Reshaping an antibody against ribosomal protein bL21

The target, large ribosomal subunit protein bL21 from the Microgenomates group: MKYAVMAISGSQYLVEESKQYTVDRLKAKEGDKLNSNQVLLIVDDKSVKIGQPLVKDAKIEYKVIKHYKGKKLRVFTYKAKSRYRRRIGFRPYLTDIQILKISTATKAKK

The starting antibody Fv, with each chain numbered sequentially: VH: EVQLQQSGAELVKPGASVKLSCTASGFGITYQLIHWVKQRPEQGLEWIGRILPAYNLIKYDPKFQGKATITADTSSNAAYLQLSSLTSEDTAVYFCARNEDARLYWGQGTLVTVSS VL: DIVLTQSPASLAVSLGQRATISCRASESLVDEGEKDLHWYQQKPGQPPKLLIYRASNLESGIPTRFSGSGSRTDFTLTINPVEADDVATYYCQQSKSAPAAFGGGTKLEIK

In the starting model, heavy-chain loops covered the target's strand residues Tyr3, Val5, Leu14, Leu41, Val43, Ser47, Val48 and Ile50. Beside them, a target loop presented Asp45 and Lys46 to both antibody chains. All structures and binding outcomes here were computed, and none was measured. Each round altered the best design so far, called the parent.

Round one made heavy-chain R50K/Y55F, and predicted affinity rose. Lys50 kept arginine's salt bridge to the target's Asp45, added a hydrogen bond to its backbone and reached Met1. Phe55 lay against Val5 and Leu14, as tyrosine had, and also met Leu41, a nonpolar setting that plausibly suited a ring without a hydroxyl. The pair became the parent, though this round could not divide the credit.

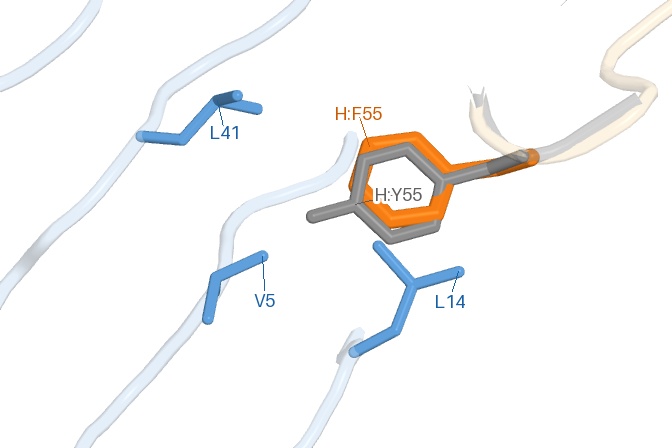
Heavy-chain Y55F beside target Val5, Leu14 and Leu41, with the old side chain gray, the new one orange and target residues blue. Throughout, dashed lines are the polar contacts of just the one model drawn; the text counts only contacts that most of the models share.

In round two, light-chain S97E was predicted to leave binding about unchanged. Serine and glutamate both only grazed the target's Asp45, probably too lightly for the added negative charge to matter. Ser97 stayed.

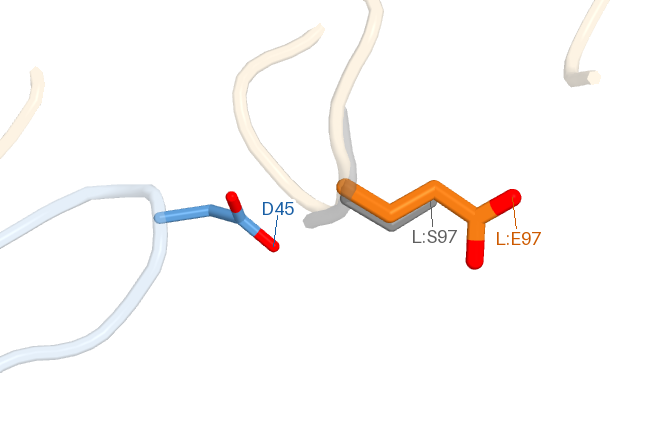
Light-chain S97E near target Asp45.

Round three's heavy-chain Y31L seemed to leave modelled complex formation unaffected. Tyr31 had rested against the target's Leu41 and Ile50, whereas leucine reached only Ile50. A smaller hydrophobic group apparently sufficed, but the parent kept its tyrosine.

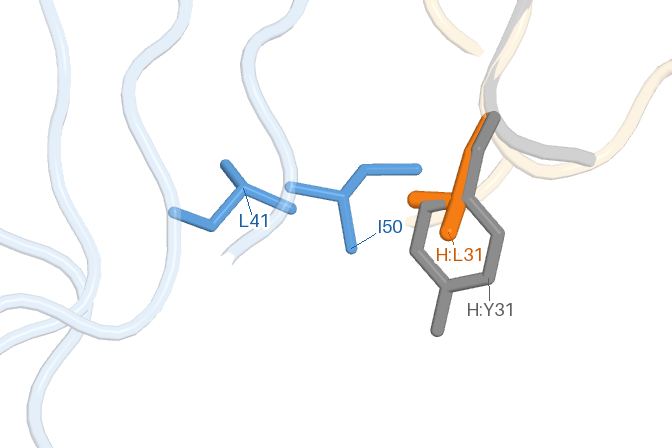
Heavy-chain Y31L with target Leu41 and Ile50.

After heavy-chain A102Q in round four, predicted binding was far worse than the parent's. Ala102 had formed a backbone-to-backbone hydrogen bond with the target's Lys46. The variant could not be placed reliably, so its contacts were unknown, but such a close approach may have left no room for glutamine.

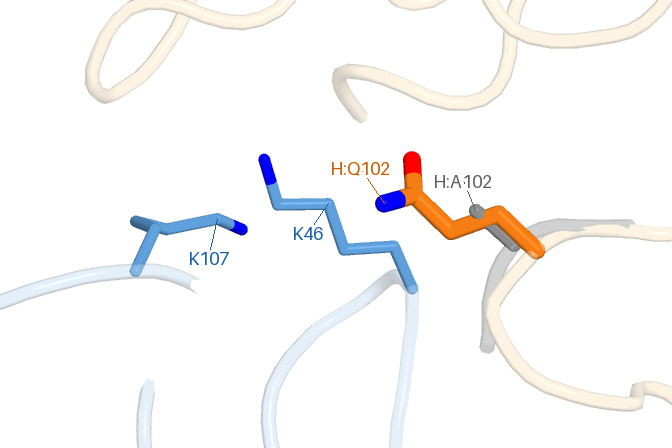
Heavy-chain A102Q near target Lys46 and Lys107.

Heavy-chain L33S, in round five, severely hurt predicted binding. Leu33 had nestled against the target's Ser47 and Val48, and with serine no dependable complex emerged. The short, polar side chain presumably left that surface uncovered.

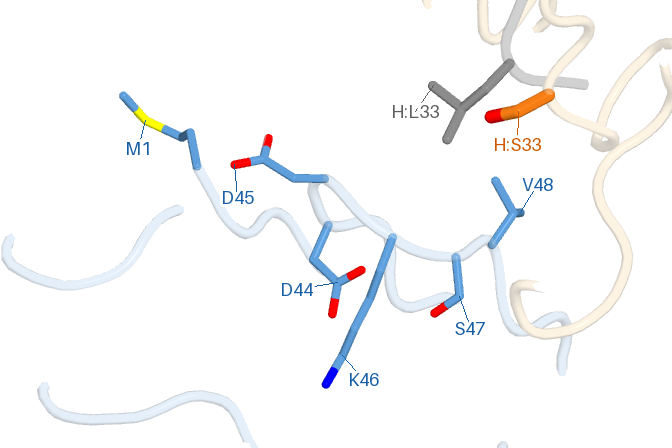
Heavy-chain L33S with target Met1 and the stretch from Asp44 to Val48.

With round six's heavy-chain L33D/L57D, computed affinity fell steeply and the binding geometry became uncertain. The leucines had covered the target's Ser47 and Val48, and Tyr3, respectively. Burying carboxylates there would likely be costly, although neither substitution could be blamed individually.

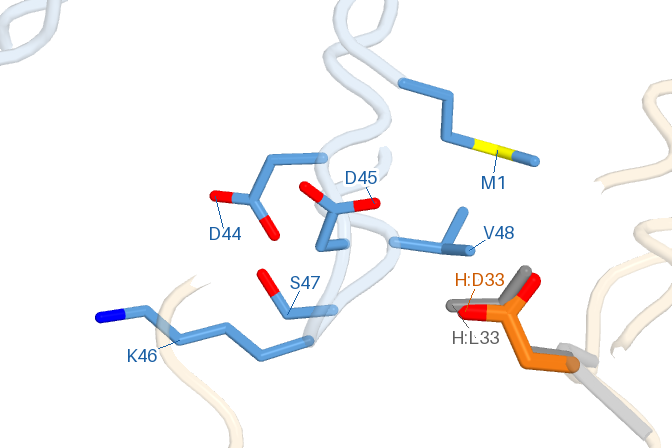
Heavy-chain L33D, overlaid on the parent's pose, with target Met1 and Asp44 through Val48.

In round seven, heavy-chain L52S was predicted to make a much poorer binder. Leu52 had sat against the target's Val43 and Val48, while the serine variant had no trustworthy placement. Valine side chains offer no hydrogen-bonding partner, so serine probably lost hydrophobic contact without compensation.

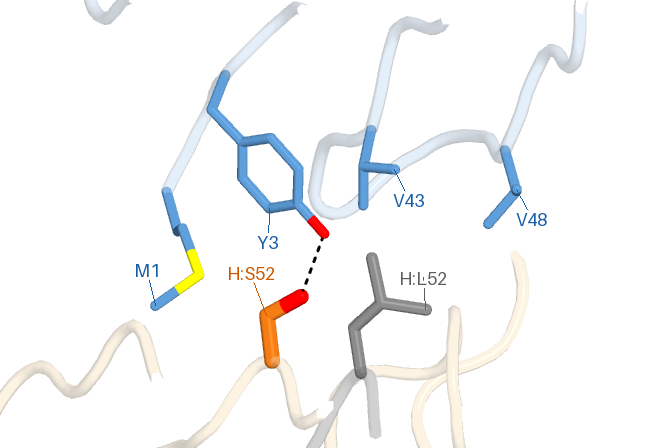
Heavy-chain L52S among target Met1, Tyr3, Val43 and Val48.

Round eight's heavy-chain N99Q/A102D strongly disfavored the modelled complex, leaving its arrangement unresolved. Both original residues had hydrogen-bonded to the backbone of the target's Lys46. A longer amide at 99 or a larger, charged group at 102 could have disturbed that fit. Ala102 and Asn99 remained, as did the leucines tested before them.

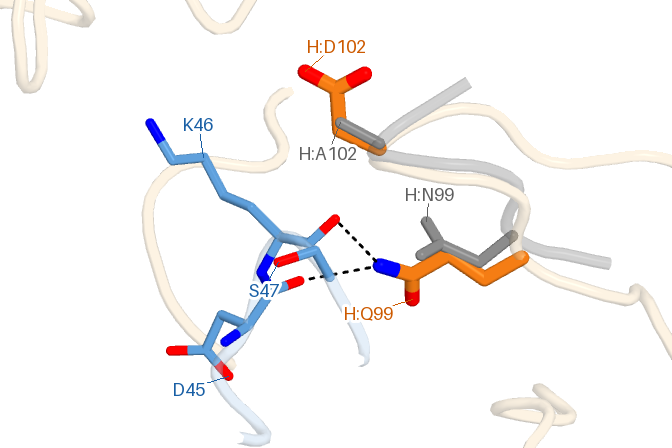
Heavy-chain N99Q/A102D beside target Asp45, Lys46 and Ser47.

Round nine restored tyrosine with heavy-chain F55Y, and predicted binding was worse than the parent's. Both rings contacted the target's Val5, Leu14 and Leu41, so the contacts alone did not explain it. The hydroxyl may have been unwelcome on this nonpolar patch. Because heavy-chain Lys50 was held constant, the comparison supported Phe55 in its own right, and it stayed.

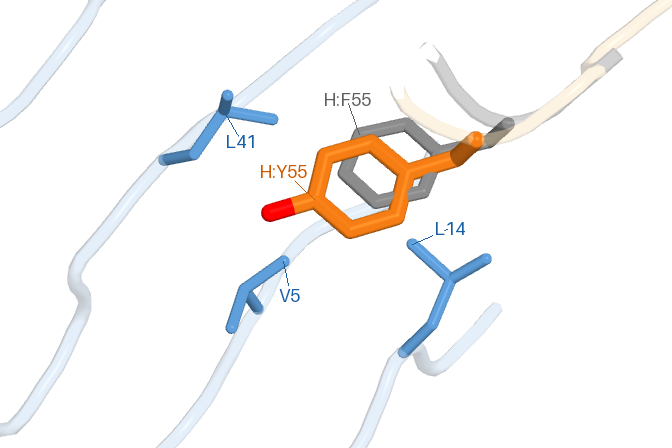
Heavy-chain F55Y against target Val5, Leu14 and Leu41.

Combining heavy-chain L52I with light-chain S97T in round ten badly hurt predicted binding, and gave no reliable complex. Leu52 had covered the target's Val43 and Val48, while Ser97 had merely brushed Asp45. Since position 97 had tolerated glutamate, isoleucine's branching near the backbone was the likelier problem, but it was not tested alone.

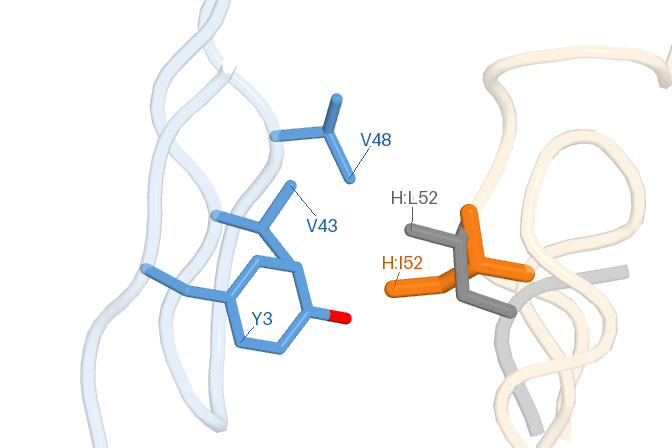
Heavy-chain L52I near target Tyr3, Val43 and Val48.

For heavy-chain L57M/N99G in round eleven, predicted affinity dropped sharply, with no clear docking arrangement. Leu57 had contacted the target's Tyr3, and Asn99 the backbone of Lys46. Methionine preserved hydrophobic character, whereas glycine removed the amide and may have loosened the loop, making it the stronger suspect. Neither was adopted.

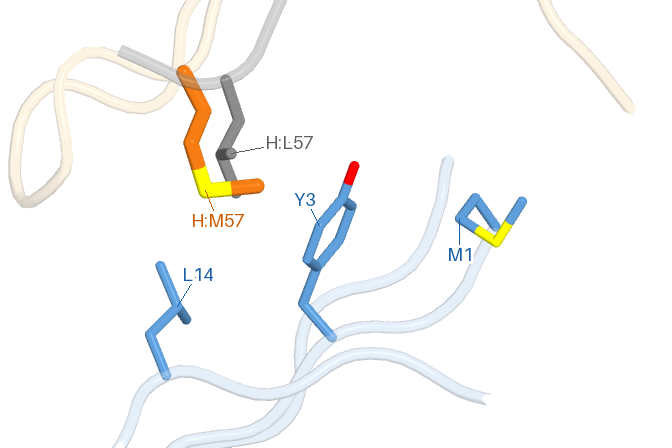
Heavy-chain L57M with target Met1, Tyr3 and Leu14.

Round twelve's heavy-chain L57I was predicted to bind about as well as the parent. Isoleucine kept leucine's contact with the target's Tyr3 and added Met1, without evident benefit. Either shape apparently fit, and Leu57 was retained.

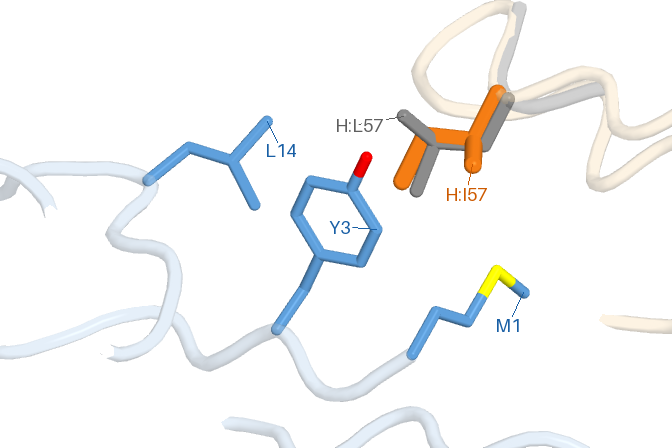
Heavy-chain L57I with target Met1, Tyr3 and Leu14.

In round thirteen, heavy-chain L52F with light-chain S95L favored the modelled complex. Phe52 kept the target's Val43 and Val48 and extended to Leu41. Leu95 settled against Lys46, where serine had only skimmed Asp45 and Lys46. Elsewhere, light-chain Glu34 gained a salt bridge to the target's Lys107, and light-chain Arg54 was no longer close to the like-charged Lys46. Fuller hydrophobic coverage may have helped, but neither substitution was isolated. Both entered the parent.

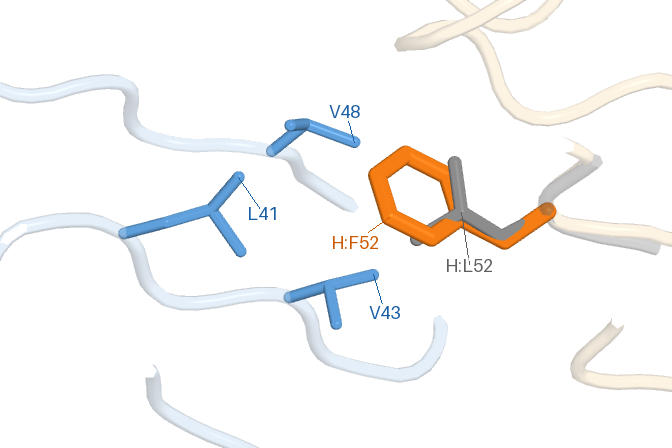
Heavy-chain L52F against target Leu41, Val43 and Val48.

After round fourteen's heavy-chain F52E, predicted binding was far below the new parent's, and the antibody could not be positioned with confidence. Glutamate replaced a ring that had spanned the target's Leu41, Val43 and Val48, none of which could offset a buried charge. As with serine, polarity seemed a poor match, and Phe52 stayed.

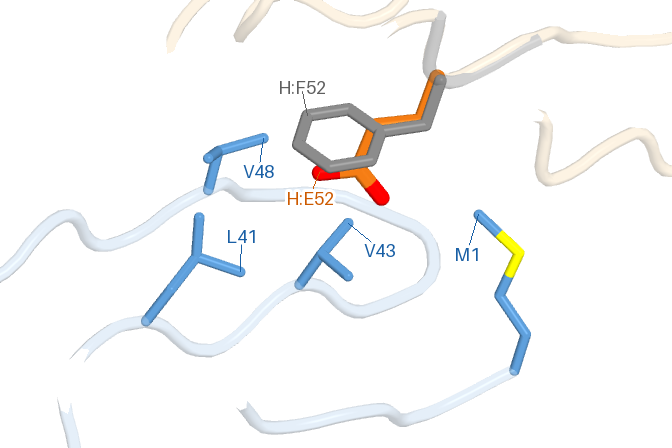
Heavy-chain F52E, overlaid on the parent's pose, with target Met1, Leu41, Val43 and Val48.

Light-chain A100W, in round fifteen, helped predicted binding and was kept. Alanine had made no consistent target contact, but tryptophan lay against the target's Lys46. An indole can cover lysine's hydrocarbon stem and interact with its positive charge, which may explain the gain despite the loss of the salt bridge from light-chain Glu34 to target Lys107.

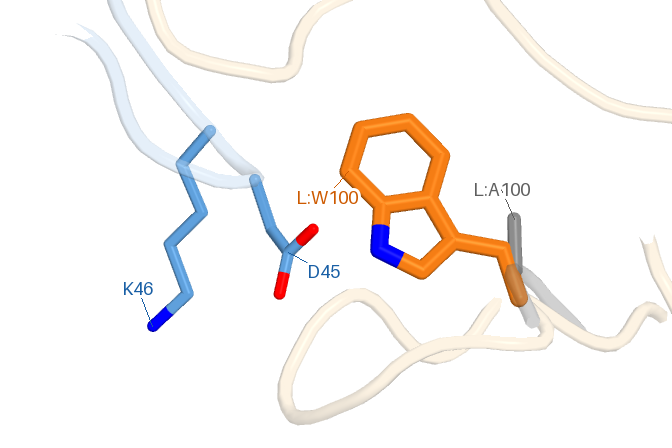
Light-chain A100W beside target Asp45 and Lys46.

The best design overall carried heavy-chain R50K/L52F/Y55F and light-chain S95L/A100W. It was predicted to bind far better than the start, with a confidently modelled interface.

Its sequence: VH: EVQLQQSGAELVKPGASVKLSCTASGFGITYQLIHWVKQRPEQGLEWIGKIFPAFNLIKYDPKFQGKATITADTSSNAAYLQLSSLTSEDTAVYFCARNEDARLYWGQGTLVTVSS VL: DIVLTQSPASLAVSLGQRATISCRASESLVDEGEKDLHWYQQKPGQPPKLLIYRASNLESGIPTRFSGSGSRTDFTLTINPVEADDVATYYCQQLKSAPWAFGGGTKLEIK

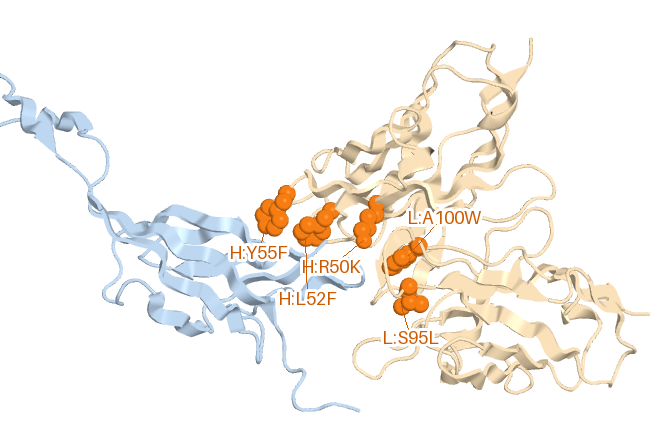
The final complex, with the target pale blue, the antibody pale orange and side chains that differ from the start as orange spheres.

On this target's strands, the predictions favored substantial hydrophobic side chains from the heavy chain: leucine at 33 over Val43, Ser47 and Val48, phenylalanine at 52 over Leu41, Val43 and Val48, and phenylalanine at 55 over Val5, Leu14 and Leu41. There was more latitude at heavy-chain 31, which accepted tyrosine or leucine, and 57, which accepted leucine or isoleucine.

At the target's loop, the favored design met Asp45 with heavy-chain Lys50 and surrounded Lys46. Heavy-chain Asn99 and Ala102 bonded to that lysine's backbone, light-chain Asp31 and Asp36 paired with its charge, and light-chain Trp100 lay alongside it. Light-chain Leu95 came with a predicted gain but had no steady contact in the final model. The predictions argued against small polar or acidic residues at heavy-chain 33 and 52, a hydroxyl on the ring at 55 and added bulk at 102, and, less directly, against replacing Asn99.